Student: The target is the quinol monooxygenase YgiN from Pedobacter: MVTYLTIFQTNDENASRGLELIFSKLRKNTPSEPGCISYKIYTEVNNPLRSYILEIWMSQEQFEDHGEVAAANGYVKQALVFTTGPIETFQIIEK

The starting binder is: RKEVRELLRELEEIKKDLGDELSESELELLDVAIDLAEDVLNDDDVDDYEYDVLISFARWVIRMLREAVRNKRSGKGKNQ

The two are predicted to dock like this:
Amino acid sequence: MVTYLTIFQTNDENASRGLELIFSKLRKNTPSEPGCISYKIYTEVNNPLRSYILEIWMSQEQFEDHGEVAAANGYVKQALVFTTGPIETFQIIEK
Amino acid sequence: RKEVRELLRELEEIKKDLGDELSESELELLDVAIDLAEDVLNDDDVDDYEYDVLISFARWVIRMLREAVRNKRSGKGKNQ
């Protein structure tokens, strides 16, 4: 079981609205993918320019398969139109 | 909703009629806006909030791109 945190940064609320539309597709489509235990999207309180995806998968392989699905659907390329820098992804562990 | 369909039509008209006057980054934004509007129209499970977000976003893209073309035409009009 693996947990990942992905961070998105925009510099404009309109870009954040565009990114939110991409998140809506991910939120709807990702839970049905093999191995998805949890897939949740957050915006920082009082900072609509910063967003987080917290995702839990049964295995590393299933997380990587999700990455290929997202890339094949164009979500990564679309998100990069809106972000001010690279999309940062970290594997994390509950303590 | 019919509002999203109308916005999509306008986005497509901008691409067809004004696309030659848009920068690469402006075309990328326009293409993403078209894709997102199509996705909303093809999705049977869209709530009112998501429609409102798309409508606000698409209207902003249209205003920004039309203004960008208008500004470019003002700068180029006296040479033609």

Tutor: The structures and binding changes here are all computed predictions, not observations.

Student: In the first trial, should the binder with L36A, E50D, L54I and S56G bind worse than its parent, the starting design?

Tutor: Yes, it is predicted to bind far worse. In the parent, binder L36 and L54 rest against target L21 from the second and third helices. Binder E50 hydrogen-bonds to target S24 and forms a salt bridge with target K28, while binder S56 only grazes target R17. The variant cannot be placed reliably. Shorter side chains may fall short of their partners, and glycine may loosen the helix.

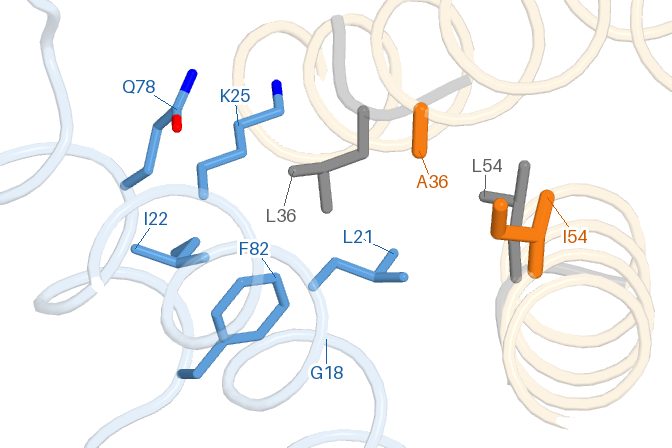
Binder L36A and L54I near target L21, I22 and F82, with old side chains gray, new ones orange and target residues blue. These views use one predicted model apiece and draw its polar contacts as dashes; the text counts only contacts that most of the models share.

Student: After D43K, E50Y, V53G and W60Q, does predicted binding go down?

Tutor: Yes, sharply, and the binder's position becomes uncertain. Binder loop residue D43 and E50 both pair with target K28, and neither replacement keeps the negative charge. Binder V53 covers target R17 and L21, and binder W60 lies against target N14, so smaller residues there probably give up packing too.

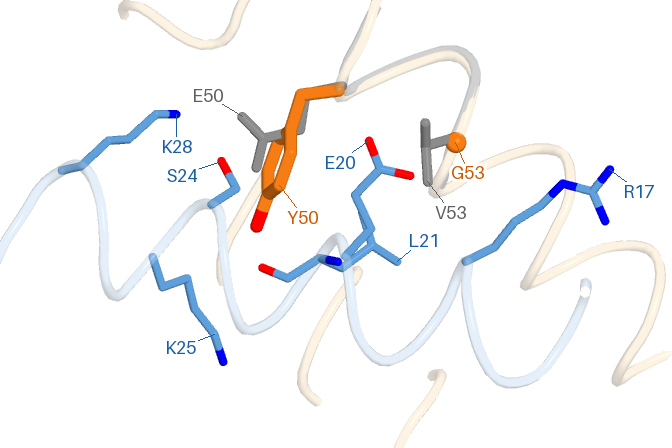
Binder E50Y and V53G, overlaid on the parent's pose, near target L21, S24 and K28.

Student: Is the E12R, S56D variant worse at binding than the parent?

Tutor: No, they are predicted to be comparable. Binder position 12, in the first helix, stays out of the interface. Binder D56, like the serine, only brushes target R17, despite their opposite charges.

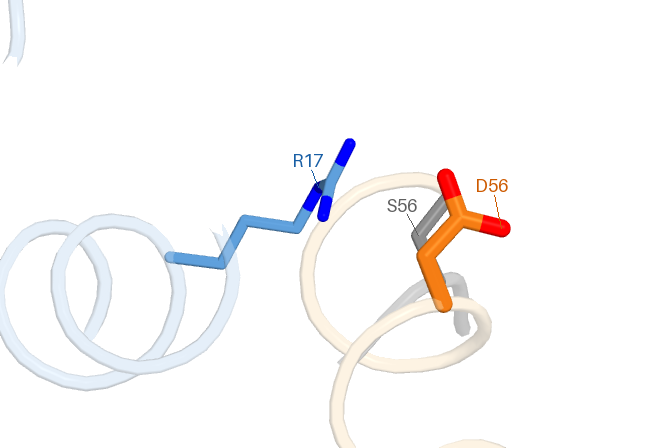
Binder S56D beside target R17.

Student: Should V4A with E24K bind worse than the parent?

Tutor: No, it should bind better, so it becomes the parent. Neither position, in the binder's first and second helices, has a lasting target contact before or after. Elsewhere, binder L36 now also meets target I22 and F82, and binder V53 reaches target E20. The binder may seat differently, but the contacts do not explain why.

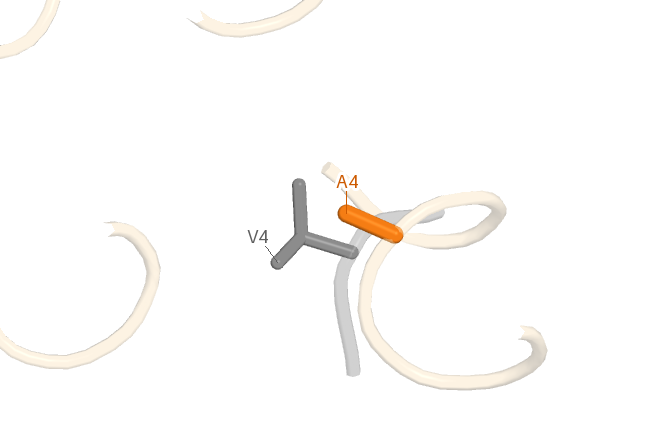
Binder V4A, with no target residue near enough to draw.

Student: With V32L, Y49H, E50I and F57I, does predicted binding fall?

Tutor: Yes, a long way, with no dependable placement. In the parent, binder V32 nestles against target Q78, V81 and F82, binder Y49 hydrogen-bonds to target E20, and binder F57 spans target R17, G18, L21 and F82. Isoleucine lacks both that ring's breadth and the charge of binder E50, though any of the replacements could be responsible.

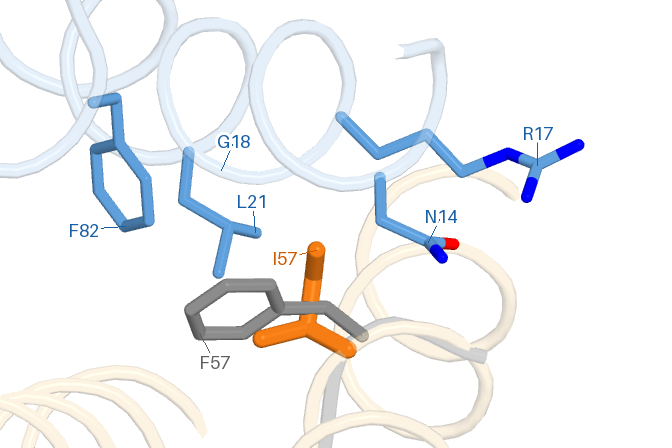
Binder F57I near target R17, G18, L21 and F82.

Student: Is the V32I, L36M, V40L, Y49W variant a weaker binder?

Tutor: Yes, much weaker in the prediction. Binder I32 and M36 keep their predecessors' partners, and binder position 40 still just skims target L21. Binder W49 leans on target E20 but loses the tyrosine's hydrogen bond. That hardly explains so large a drop; perhaps the altered shapes fit less snugly.

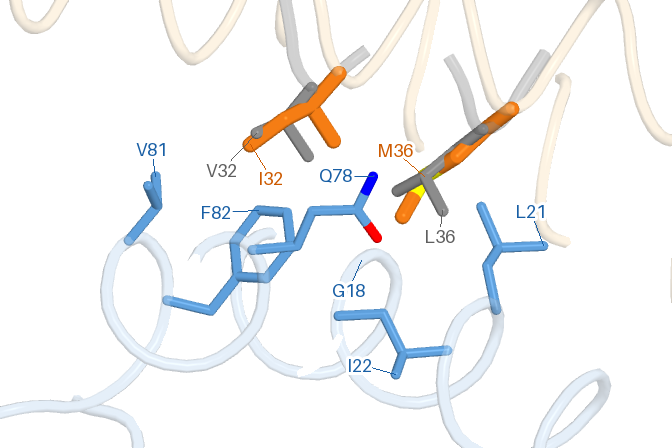
Binder L36M and V32I near target L21, I22, Q78, V81 and F82.

Student: Should V32L, D35N, F57H and W60F bind worse than the parent?

Tutor: Yes, far worse by prediction, and the arrangement is unresolved. Binder D35 has little contact with target Q78 to lose. I would suspect the more polar histidine at binder 57, facing hydrophobic target L21 and F82, but the reshaped binder 32 and the smaller ring facing target N14 may also contribute.

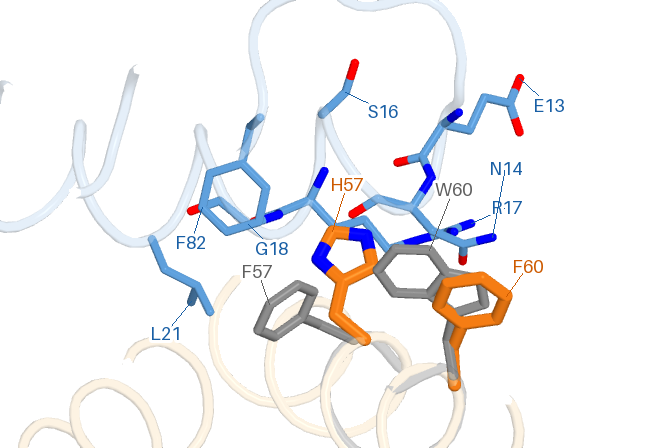
Binder F57H and W60F, overlaid on the parent's pose, near target N14, L21 and F82.

Student: After E21F, D35E, I62V and G77A, does predicted binding go down?

Tutor: No, it goes up, and this variant becomes the parent. Binder D35, in the second helix, only grazes target Q78, whereas glutamate, a carbon longer, hydrogen-bonds to it. The other replacements stay clear of the target. The extra reach is a plausible cause, but it is not tested alone.

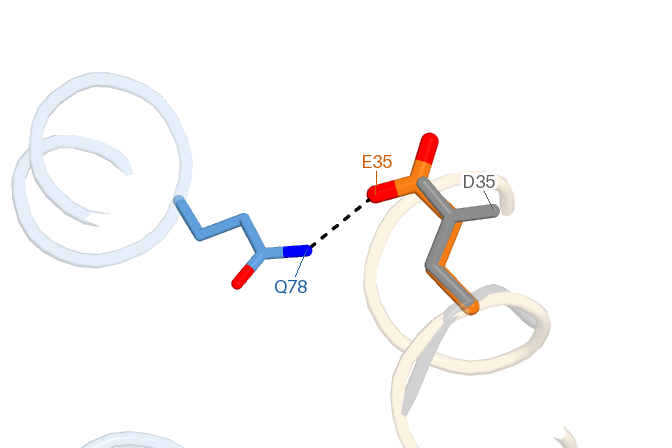
Binder D35E beside target Q78.

Student: Is the D45N, E50W variant worse at binding?

Tutor: Yes, it is predicted to be far worse. Binder loop position 45 loses its backbone hydrogen bond with target K28. Binder W50 lies against target E20, L21 and S24, but gives up the hydrogen bond to target S24 and the salt bridge to target K28. Binder V53 also leaves target E20. Added bulk apparently does not make up for these losses.

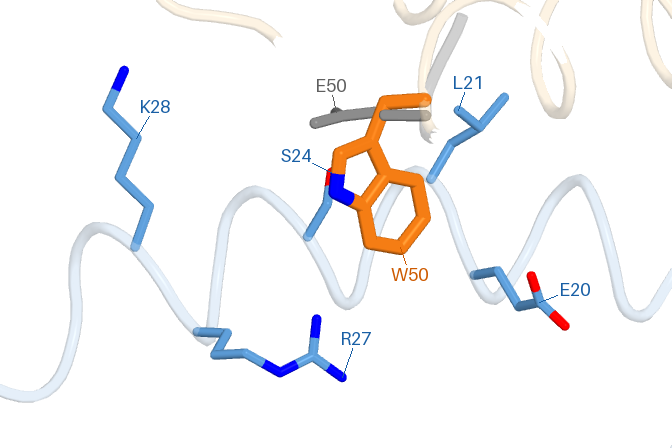
Binder E50W near target E20, L21, S24 and K28.

Student: Should L29M, L36Y, Y49S and S56D bind worse than the parent?

Tutor: Yes, they should bind much worse, and no trustworthy pose emerges. In this parent, binder Y49 and S56 are marginal contacts, while binder L29 sits against target V81 and F82, and binder L36 against target L21, I22 and F82. Disturbing that hydrophobic fit seems the likelier cause.

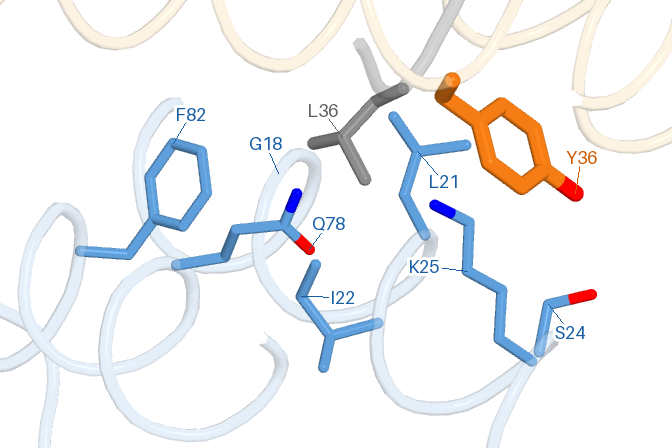
Binder L36Y near target L21, I22 and F82.

Student: With D31N and V32T, does predicted binding drop?

Tutor: No, it stays level, and the parent is kept. Binder position 31 makes no lasting contact either way. Binder T32 loses target V81 but keeps target Q78 and F82, perhaps because threonine shares valine's size and branching.

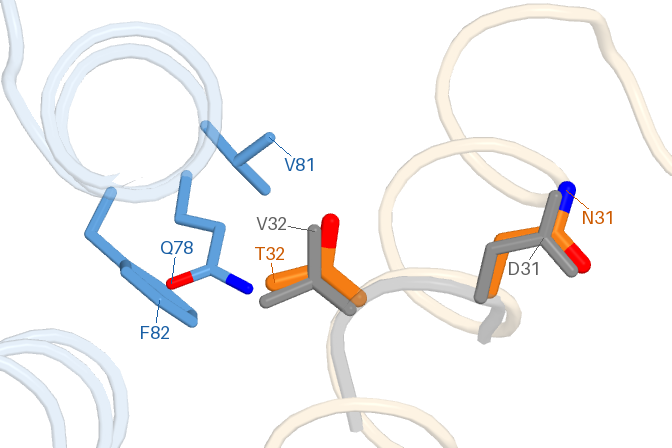
Binder V32T and D31N, with target Q78, V81 and F82.

Student: Is the V32T, D52A variant worse at binding?

Tutor: No, it is predicted to be comparable. Binder T32 again keeps target Q78 and F82 without V81, and binder position 52 stays off the target. Binder S56 gains a hydrogen bond to target R17, with no evident net benefit.

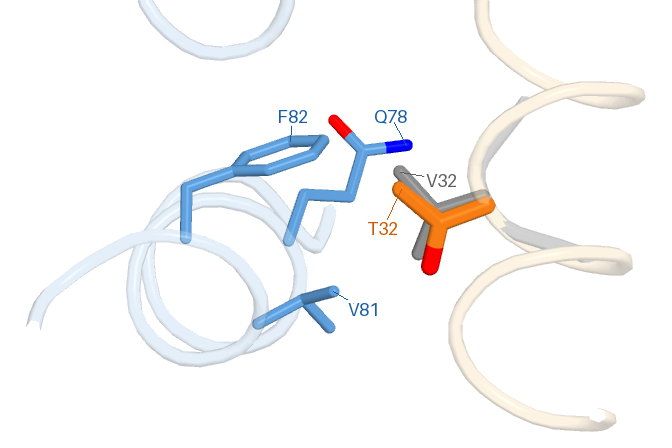
Binder V32T near target Q78, V81 and F82.

Student: Should D20G, D44P, S56E and A58T bind worse than the parent?

Tutor: No, about the same is expected. Only position 56 among these touches the target, and its glutamate now lies along target R17 and forms a salt bridge. However, the hydrogen bonds from binder D45 to target K28 and binder E50 to target S24 disappear, so gains and losses may cancel.

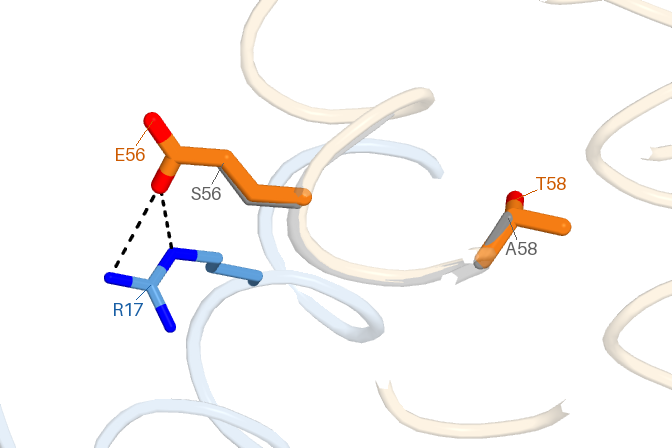
Binder S56E and A58T, with target R17.

Student: After L36Y and D43Y, does predicted binding go down?

Tutor: Yes, steeply. Binder Y36 keeps the leucine's partners and also reaches target G18, hydrogen-bonding to its backbone. Binder Y43 loses the salt bridge with target K28. That loss, or crowding by the larger ring at 36, may outweigh the new bond.

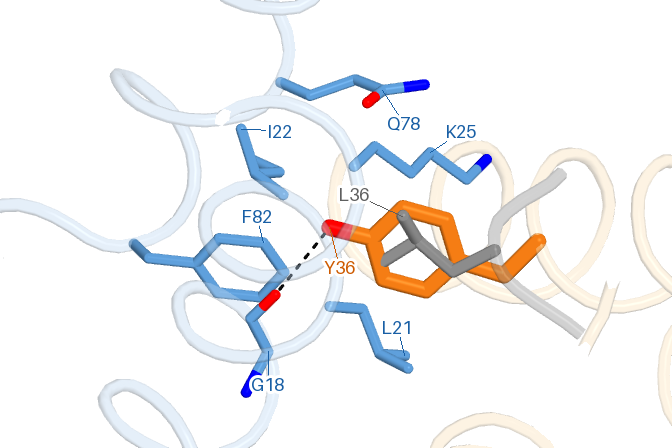
Binder L36Y near target G18, L21, I22 and F82.

Student: Is the V32K, L54F variant a weaker binder?

Tutor: Yes, far weaker in the prediction, which cannot settle on a placement. Lysine puts a long, charged side chain where valine meets hydrophobic target V81 and F82. Phenylalanine may be too bulky where binder L54 meets target L21.

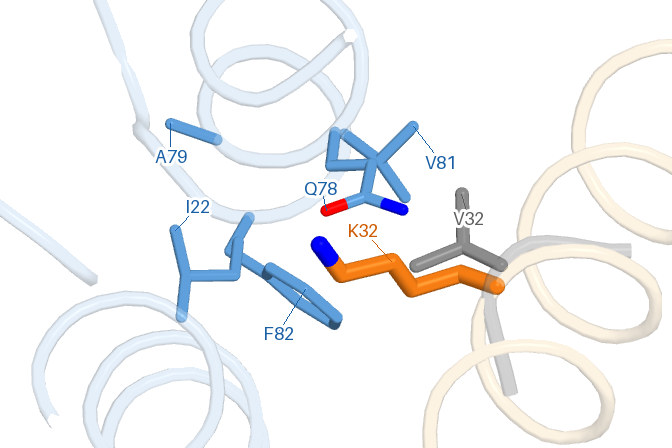
Binder V32K, overlaid on the parent's pose, near target Q78, V81 and F82.

Student: Should V40K, V46D, V53Y and W60Y bind worse than the parent?

Tutor: Yes, much worse is expected, with the pose left in doubt. Binder V40 and V46 only skim target L21 and K28, respectively, but charges there might unsettle the binder's fold. Tyrosine may overfill the space binder V53 occupies against target R17, E20 and L21, and it offers target N14 less surface than binder W60 does.

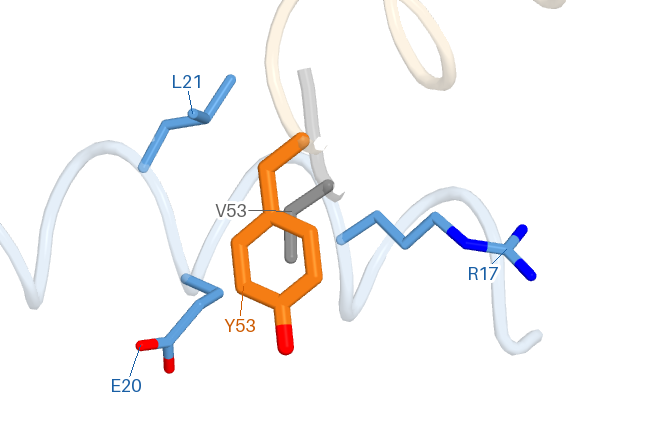
Binder V53Y near target R17, E20 and L21.

Student: With L36I and D43K, does predicted binding fall?

Tutor: Yes, greatly. Binder I36 retains target L21, I22 and F82. Binder K43 puts a positive charge beside target K28 where there was a salt bridge, and a new bridge from binder D45 to that lysine does not rescue the design. Repulsion is plausible, though isoleucine's different branching could matter too.

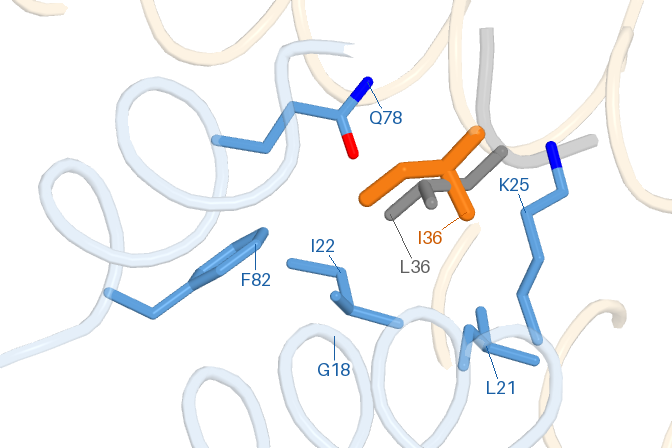
Binder L36I near target L21, I22 and F82.

Student: Is the V32M, E35Y, Y49K, W60Y variant worse at binding?

Tutor: Yes, it is predicted to be far worse. Binder M32 and Y60 keep the old partners, but binder Y35 hydrogen-bonds to target K25 instead of Q78, and binder K49 loses the faint touch on target E20. Binder L29, L36 and D45 also lose target V81, I22 and K28, respectively, suggesting a shift across the interface.

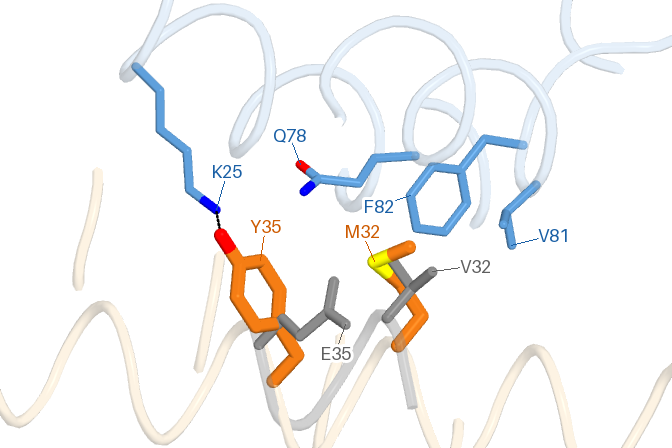
Binder V32M and E35Y near target K25, Q78, V81 and F82.

Student: Should E35R, V40A, L54M and S56A bind worse than the parent?

Tutor: Yes, they should bind worse. Binder R35 only brushes target Q78, without the glutamate's hydrogen bond, and binder A40 withdraws from target L21. Binder M54 still meets that leucine, and binder A56 now rests on target R17. The lost hydrogen bond may contribute, but it is not isolated.

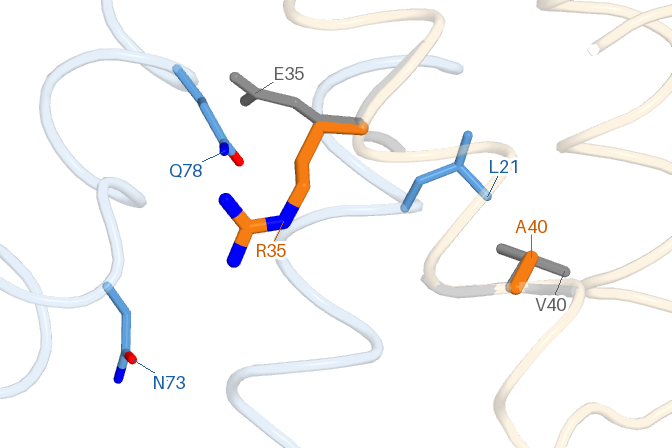
Binder E35R and V40A near target L21 and Q78.

Student: Which design comes out best, and what does this target want?

Tutor: The best predicted binder carries V4A, E21F, E24K, D35E, I62V and G77A: RKEARELLRELEEIKKDLGDFLSKSELELLDVAIELAEDVLNDDDVDDYEYDVLISFARWVVRMLREAVRNKRSGKAKNQ

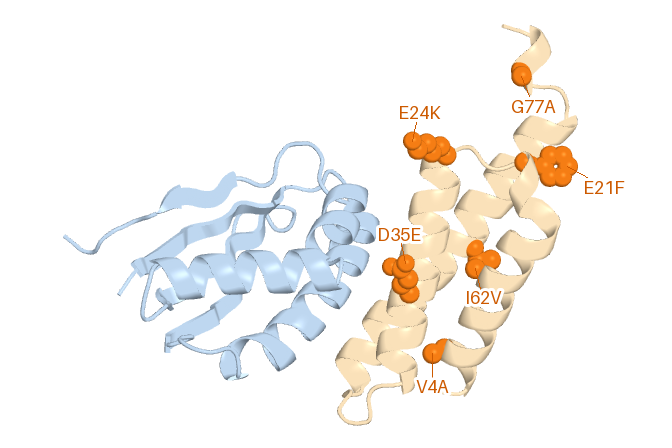
The final complex, with the target pale blue, the binder pale orange and side chains that differ from the start as orange spheres.

Tutor: The predictions favor a close hydrophobic fit over target L21, I22, V81 and F82, supplied by binder leucines at 29, 36 and 54, valine at 53 and phenylalanine at 57. Binder 32 suits a small branched residue, valine or threonine, and binder W60 covers target N14.

Around that patch they favor acidic side chains: binder E35 reaching target Q78, binder D39 pairing with target K25, and binder D43, D45 and E50 gathered at target K28, with E50 also bonding to target S24. Binder 56 appears more forgiving.

They argue against reshaping binder L36, lengthening binder V32, removing the acids around target K28 or placing a positive charge beside it, even when new contacts appear. Since the replacements come in groups, these preferences remain inferences.